This target was an M23 family metallopeptidase from Bacteria, and the sequence shown may be a single domain of it. Enzymes of this family typically use zinc to cut peptides, often those of bacterial cell walls.

Target sequence: MSASLGLGQLPSSGSAPTPKPALVTPRTDASPGKGAWPLSPRPRVVRGFAPPSVRWKAGHRGVDLSGRAGRAVLNAKAGTVTFAGKIAGKGVVVVDIGSGLRVTYEPVAASVKVGQKVKTGQPLGSLLLGQSHCFPGACLHWGLIRGERYLNPLQLVGYLPVRLLPLP

The site combined two kinds of surface. Its strands offered a largely apolar patch, F83, I87, V92 and V94, edged by T82 and T104 and by the charged residues D96 and R102. Its loops added W56 beside R55 and K57, then A88, and further along E148 and Y150. A binder therefore had to meet greasy, aromatic and charged ground at once.

The binder was a minibinder of 85 residues.

Starting design: QNNINGGEPVSEEELEELMKNSPKGLVDLYYKDGKLKLKNKITGEIKEFPPDFTIDYIIDDMMRVASEAYKAAQALKAAAEAAQQ

The predicted pose of the binder on its target:
Amino acid sequence: MSASLGLGQLPSSGSAPTPKPALVTPRTDASPGKGAWPLSPRPRVVRGFAPPSVRWKAGHRGVDLSGRAGRAVLNAKAGTVTFAGKIAGKGVVVVDIGSGLRVTYEPVAASVKVGQKVKTGQPLGSLLLGQSHCFPGACLHWGLIRGERYLNPLQLVGYLPVRLLPLP
Amino acid sequence: QNNINGGEPVSEEELEELMKNSPKGLVDLYYKDGKLKLKNKITGEIKEFPPDFTIDYIIDDMMRVASEAYKAAQALKAAAEAAQQ
Repeated sequence: MSASLGLGQLPSSGSAPTPKPALVTPRTDASPGKGAWPLSPRPRVVRGFAPPSVRWKAGHRGVDLSGRAGRAVLNAKAGTVTFAGKIAGKGVVVVDIGSGLRVTYEPVAASVKVGQKVKTGQPLGSLLLGQSHCFPGACLHWGLIRGERYLNPLQLVGYLPVRLLPLP
Repeated sequence: QNNINGGEPVSEEELEELMKNSPKGLVDLYYKDGKLKLKNKITGEIKEFPPDFTIDYIIDDMMRVASEAYKAAQALKAAAEAAQQ
């Protein structure tokens, strides 16, 4: 049973991620409707969101999604490409989706260029095998950021934790 | 041989490559006065990194600044074009 709250997405989305159930908190009015998974078929989340407590320290600033090299990387939410190129030899695409938010995709061989408007679900490029720690597979690192604040990108596809961890 | 998705340490050579291969025209990553700095070439803003940074943070911040620089450049172009109408 999906646990949609407020502006939750309709049930036609793919299956819920495992292992935990998702509960979606209401988004602000400036956050438009649902986004799309950036890989098809719907990917498995290989490594979850675990941002560093101090911005410059170690952590996981997005999620890693399972895929295969050469698979199309799909734009999660309509916006404008603000970066498409290499950093440290790794292809990166950044899409500004409005409301102070941007979405990042790596590693990607971009098929879009800076300034291009892109629709939800539109291909951005193809997934690279890279120097992936997901060997023998390929993983897409997918991020959602407002300013310098890391956010869980799974909220774009209707998945947010509803409960904070207890204190033990 | 670095894995930049997990916050793994990188060699000094990889850091030098980042400085040499920054997105030209938008950002500069450089050392000055013993500190690593990132400049938005469009706005002129300069950020100084703390001494205990990770390479993943530098790369992520370069993406942020490059995106901001692009948007600033587009705003300047639009303003200039409106003034020339």

Its second helix carried most of the modelled interface. M63 lay on the apolar patch, with I59 and M62 beside it on I87, while D60, R64 and K71 faced charged or polar target residues. L18 on the first helix met A88, and the loop around P50 to T54 met W56. Everything below, contacts and outcomes alike, was computed from modelled complexes of binder and target; nothing was measured in a laboratory. Each mutant was built on the incumbent, the best design so far, and compared with it.

## Mutant 1: M63F

M63 sat in the middle of helix 2, where its flexible, apolar side chain touched target residues I87, V92, V94 and T104. The mutation kept the position apolar but made it aromatic and rigid.

M63F was predicted to be strongly deleterious, so the starting design remained the incumbent. The model found no placement of the mutant it could trust, so there were no new contacts to read. A plausible inference is that the bulky ring did not fit where methionine had.

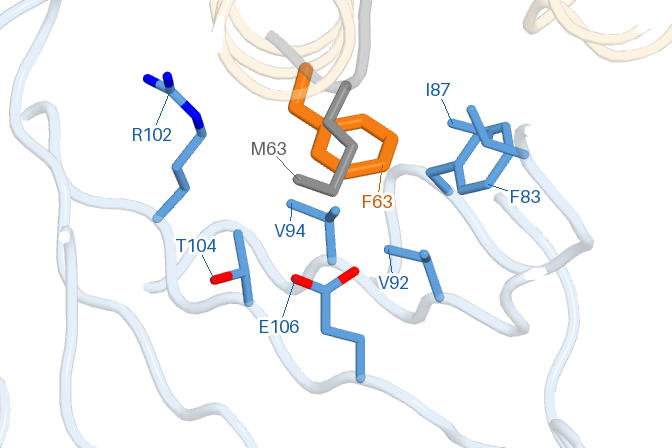
Close-up of M63F, with the old side chain in gray, the new one in orange and target residues F83, I87, V92, V94, R102, T104 and E106 in blue. The close-ups each come from a single predicted structure, whose polar contacts are dashed; the text goes by what most predictions agree on, which may be fewer bonds.

## Mutant 2: I4D

I4 lay in the loop at the start of the binder and made no lasting contact with the target. The mutation replaced an apolar side chain with a negatively charged one.

The change was predicted to be neutral, and the incumbent stayed. D4 touched nothing on the target either, which fits a position outside the interface.

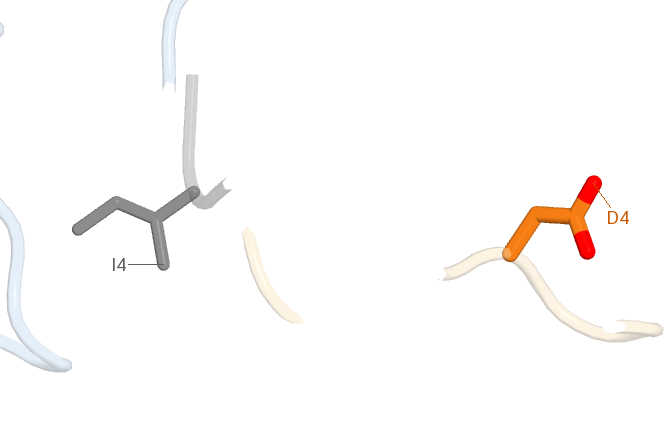
Close-up of I4D, with the old binder laid onto the new pose and no target residue close enough to be drawn.

## Mutant 3: N21V, Y57A, M63L and A66S

Four mutations came together. N21, on helix 1, only brushed target K86. The other three were on helix 2: Y57 lay against R55 and W56, M63 covered I87, V92, V94 and T104, and A66 met F83.

Taken together, they were expected to leave affinity about where it was, and the incumbent was kept. The binder shifted on the target. V21 now met I87, A57 kept W56 but lost R55, L63 touched F83, V92 and V94, and S66 made only faint contact with T82 and F83. Elsewhere, binder D60 and D61 formed salt bridges with target R61 and R55, while T54 lost its backbone pairing with W56. Gains may have offset losses, but the bundle could not show what any single mutation did.

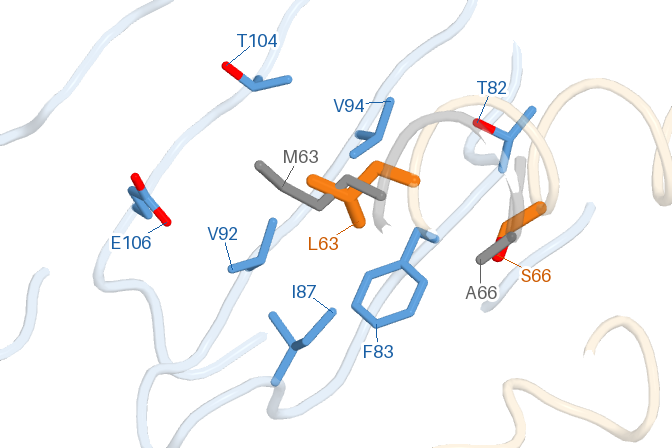
Close-up of M63L and A66S, with target residues T82, F83, I87, V92, V94, T104 and E106.

## Mutant 4: E45K

E45 sat on the binder's third strand and had no steady target contact. The mutation reversed its charge.

This mutant ranked level with the incumbent, which was not replaced. K45 made no steady contact either, so the charge reversal had no visible partner to help or hurt.

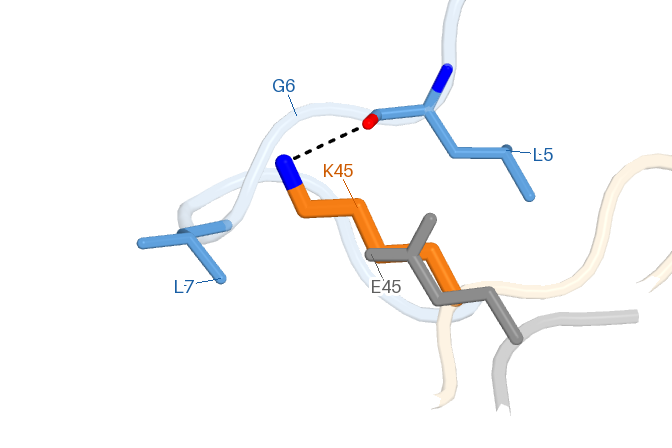
Close-up of E45K, with target residues L5, G6 and L7.

## Mutant 5: L18I

L18, on helix 1, rested against target A88. The mutation exchanged leucine for isoleucine, an apolar side chain of the same size but with its branch closer to the backbone.

L18I was predicted to boost binding, and it became the new incumbent. I18 met the same residue, A88, so the listed contacts did not explain the gain. A better fit of the differently branched side chain is possible, but unproven.

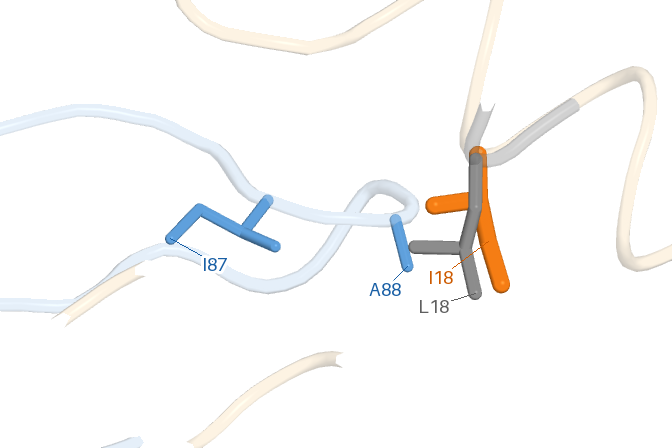
Close-up of L18I, with target residues I87 and A88.

## Mutant 6: I59D

On helix 2 of the new incumbent, I59 covered target I87 and A88, two apolar residues. The mutation put a negative charge there.

I59D was expected to reduce affinity severely, and the incumbent held its place. No reliable placement of the mutant emerged. The likely reason is that a charged aspartate was poorly suited to an apolar surface that isoleucine had matched.

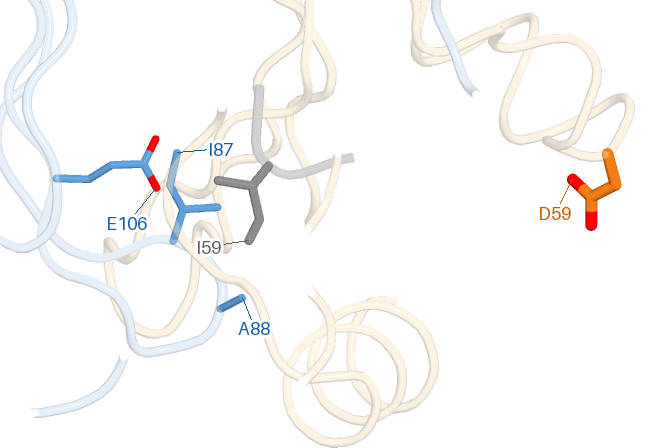
Close-up of I59D, with the variant laid onto the earlier design's pose, and target residues I87, A88 and E106.

## Mutant 7: G7D, Y31K, D61Q and R64K

This mutant joined four mutations. G7, in the first loop, grazed target A58. Y31, on strand 1, and D61, on helix 2, had no steady contact. R64, also on helix 2, lay on R102 and E148 and paired with E148, but its positive charge sat close to that of R102.

The set was predicted to be beneficial, and all four mutations were carried into the new incumbent. K64 kept the salt bridge with E148 and still lay on R102, with no like-charge clash now flagged. Q61 made slight contact with E148, whereas D7 and K31 had no steady partner. Relief of repulsion at R102 may have contributed, but the four effects were never separated.

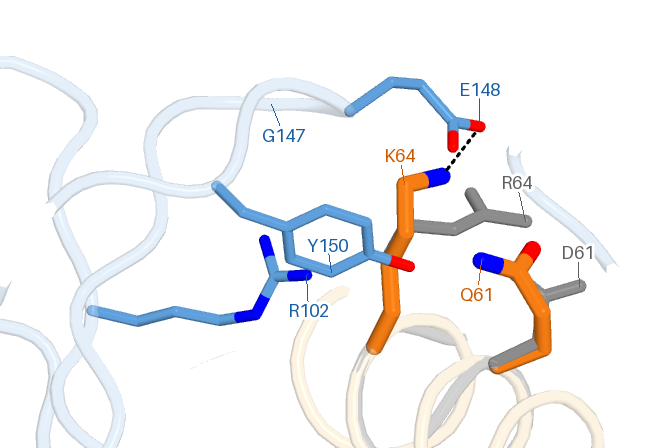
Close-up of R64K and D61Q, with target residues R102, G147, E148 and Y150.

## Mutant 8: M63K

The mutation returned to M63, still set against I87, V92, V94 and T104, and gave it a long, positively charged side chain.

M63K ranked far lower than the incumbent, which was retained. Again the model could not place the binder with confidence. Lysine's charge probably suited this mostly apolar patch badly. M63F had failed without adding charge, so polarity could not be the whole story at this position.

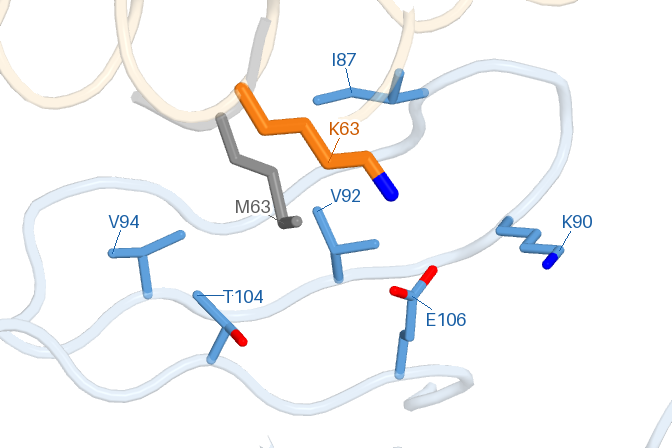
Close-up of M63K, with the variant laid onto the earlier design's pose, and target residues I87, K90, V92, V94, T104 and E106.

## Mutant 9: N5L

N5 sat in the first loop with no steady target contact. The mutation swapped its polar side chain for an apolar one.

N5L was predicted to be neutral, so the incumbent did not change. L5 did reach target H133, yet this added contact brought no predicted gain: a new contact is not automatically a useful one.

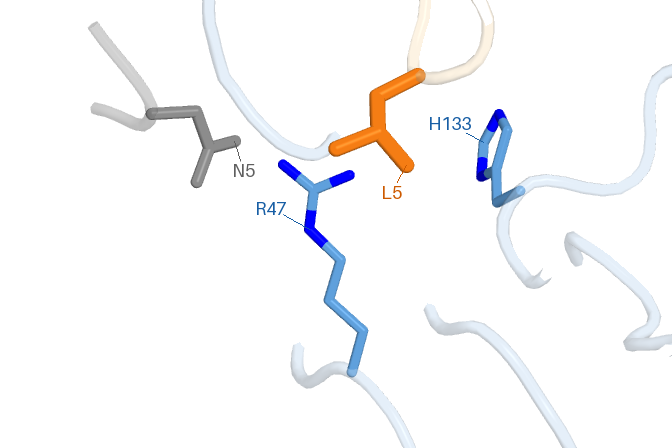
Close-up of N5L, with the old binder laid onto the new pose, and target residues R47 and H133.

## Mutant 10: N3P, I18L, K31Y and Q61Y

Two of these four mutations, I18L and K31Y, restored starting residues. I18 rested on target A88, and Q61 slightly touched E148. N3, in the first loop, and K31 had no steady contact.

The combination was expected to hurt, and the incumbent was kept. L18 still met A88, while P3, Y31 and Y61 had no steady contact. Binder D60 gained a salt bridge with target R61 but also came close to E106, another negative charge. The result agreed with the earlier preference for isoleucine at 18, though the bundle could not prove that this was the cause.

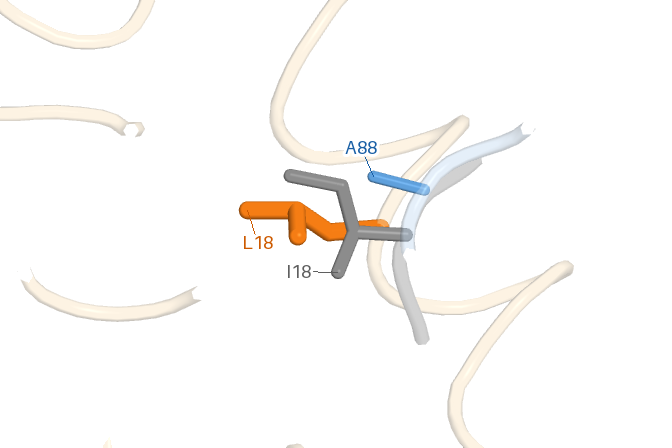
Close-up of I18L, with target residue A88.

## Mutant 11: Q61F

Q61, on helix 2, made slight contact with target E148. The mutation replaced a polar side chain with a large apolar ring.

Q61F was predicted to diminish binding greatly, and the incumbent survived. F61 had no steady contact. Losing so slight a touch did not explain so large a drop, although an apolar ring was a poor match for the charged E148.

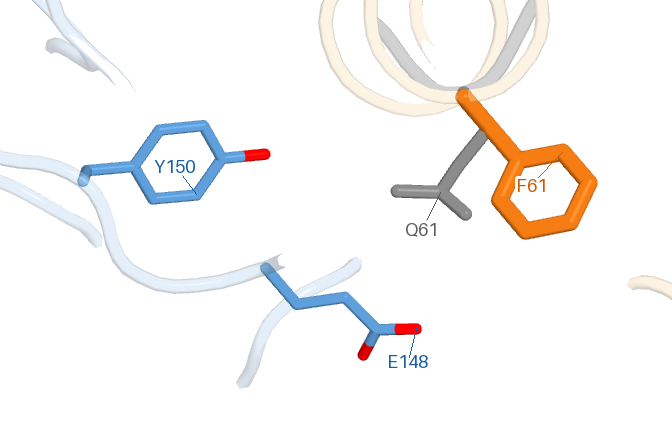
Close-up of Q61F, with target residues E148 and Y150.

## Mutant 12: I18L, T54K, Q61D and A80E

T54, in the loop before helix 2, was well tied in: its backbone paired with that of target W56, its side chain also hydrogen-bonded to the W56 backbone, and it lay against K57. I18 met A88, Q61 touched E148 lightly, and A80, late in helix 2, had no steady contact.

Together the four mutations were predicted to be strongly deleterious, and none was adopted. The model gave no dependable placement. L18 and D61 had both been present in the starting design, which did have a modelled interface. T54K put a positive charge near target K57, a possible source of repulsion, but its effect was not isolated.

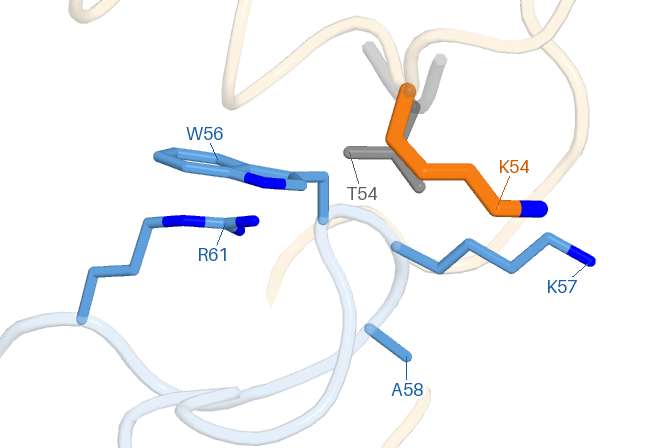
Close-up of T54K, with target residues W56, K57, A58 and R61.

## Mutant 13: A66G

A66, on helix 2, lay against target F83. The mutation removed its small side chain.

A66G ranked about equal to the incumbent, which stayed. G66 kept only faint contact with T82 and F83, and neighboring M63 no longer touched I87. The alanine methyl group seemingly contributed little that the model considered decisive.

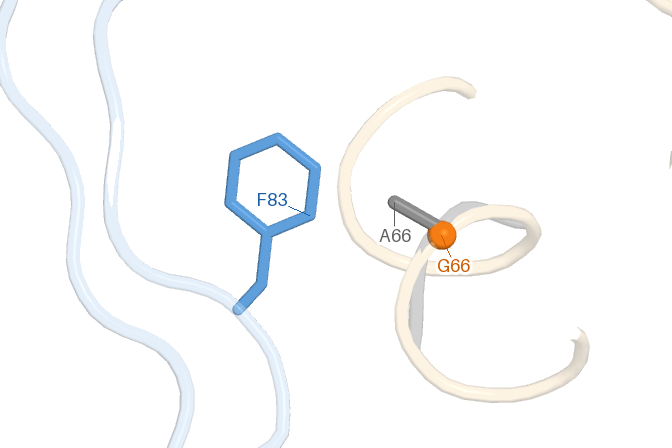
Close-up of A66G, with target residue F83.

## Mutant 14: N5Y

N5 was changed again, this time to a large aromatic residue. As before, the asparagine had no steady target contact.

No real change in affinity was expected, and the incumbent remained. Y5 lay against H133, as L5 had. Reaching that histidine, whether with an aliphatic or an aromatic side chain, did not improve the prediction.

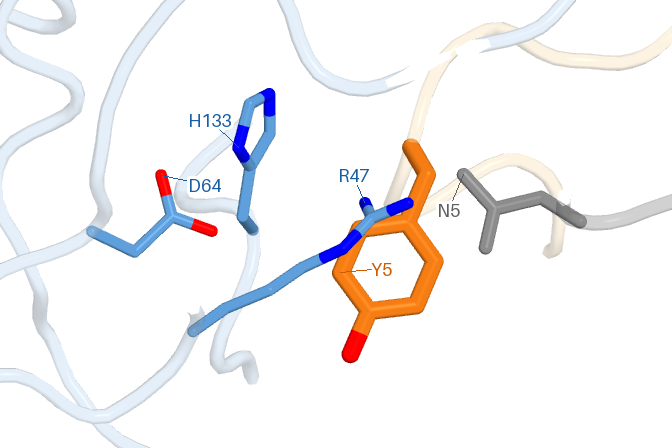
Close-up of N5Y, with the old binder laid onto the new pose, and target residues R47, D64 and H133.

## Mutant 15: D60E

D60, on helix 2, touched target R61 and Y150 and hydrogen-bonded to Y150. The mutation kept the negative charge but lengthened the side chain.

D60E was predicted to be neutral, leaving the incumbent in place. E60 kept its hydrogen bond and contact with Y150, gave up R61, and formed a salt bridge with R102. One arginine contact was probably traded for another, which suited either acid.

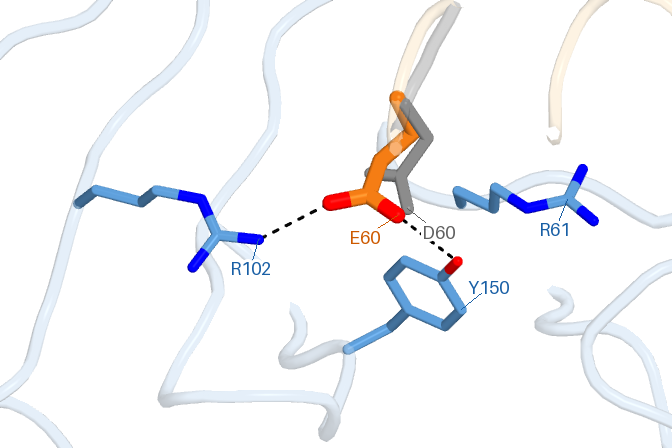
Close-up of D60E, with target residues R61, R102 and Y150.

## Mutant 16: E14Q

E14, on helix 1, had no steady target contact. The mutation removed its negative charge while keeping a similar size and shape.

E14Q was expected to enhance affinity and became the new incumbent. Q14 touched nothing on the target, and binder D52 lost its hydrogen bond to W56 and its salt bridge with K57. The contacts therefore did not explain the improvement; if anything, they pointed the other way.

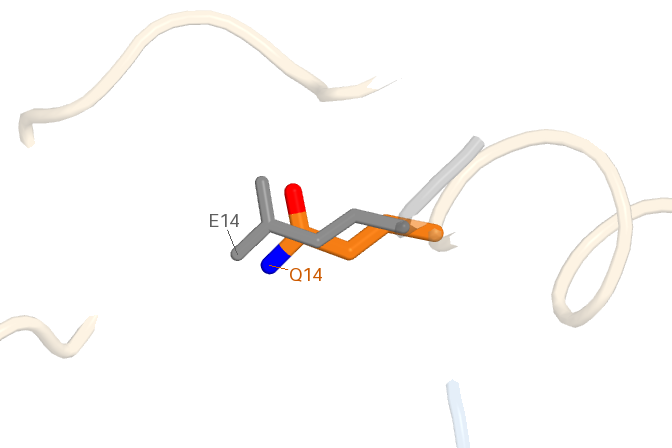
Close-up of E14Q, with no target residue close enough to be drawn.

## Mutant 17: N5V, I18T, Y70L and K71R

Two of these mutations fell on helix 2, where Y70 lay on T82, V114 and G115, and K71 lay on T82 and D96 and paired with D96. I18 met A88, and N5 had no steady contact.

The set ranked far lower than the incumbent, which was kept. The pose shifted. V5 met K90 and H133 and hydrogen-bonded to H133 through its backbone; T18 lay on I87, its side chain bonding to the A88 backbone. But L70 and R71 lost all steady contact, as did D7 with the G59 backbone. Losing the D96 salt bridge probably hurt, although arginine kept the positive charge, and the bundle left the blame shared.

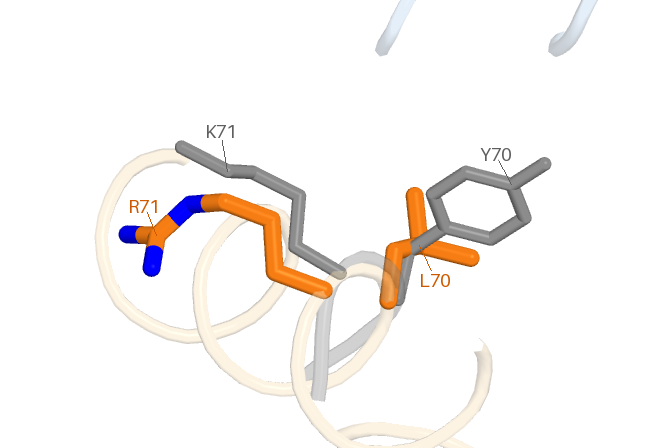
Close-up of Y70L and K71R, with the old binder laid onto the new pose and no target residue close enough to be drawn.

## The best design

The best design overall was the E14Q mutant, which also carried L18I, G7D, Y31K, D61Q and R64K. It was predicted to rank far above the starting design.

Final sequence: QNNINGDEPVSEEQLEEIMKNSPKGLVDLYKKDGKLKLKNKITGEIKEFPPDFTIDYIIDQMMKVASEAYKAAQALKAAAEAAQQ

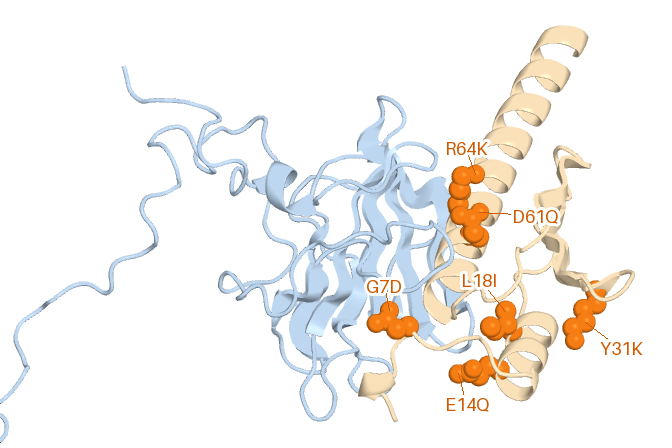
The whole final complex, with the target in pale blue, the binder in pale orange and the side chains that differ from the start as orange spheres.

## What this target wanted from a binder

The predictions favored an apolar core on helix 2. Position 63 called for methionine against I87, V92, V94 and T104: phenylalanine and lysine both failed badly, and leucine was tolerated only within a neutral bundle. Position 59 needed an apolar side chain over I87 and A88, not an acid. Position 18, facing A88, favored isoleucine over leucine.

Around that core, charge had to match. An acid at 60 served Y150 and a nearby arginine, and aspartate and glutamate did equally well. A positive residue at 64 paired with E148; lysine arrived in a beneficial bundle, so its own share stayed uncertain. K71 paired with D96 and Y70 covered T82, V114 and G115; replacing both, alongside other changes, went badly. T54 held the W56 backbone and was best left alone, though its replacement was tested only in a bundle.

Position 61 was best kept polar, since phenylalanine there was strongly disfavored. Position 66 needed only something small. In the final model D7 paired with R47, but its value was never isolated. Reaching H133 from position 5 earned nothing by itself, and E14Q was a reminder that a helpful mutation may lie away from the interface, for reasons the contacts do not show.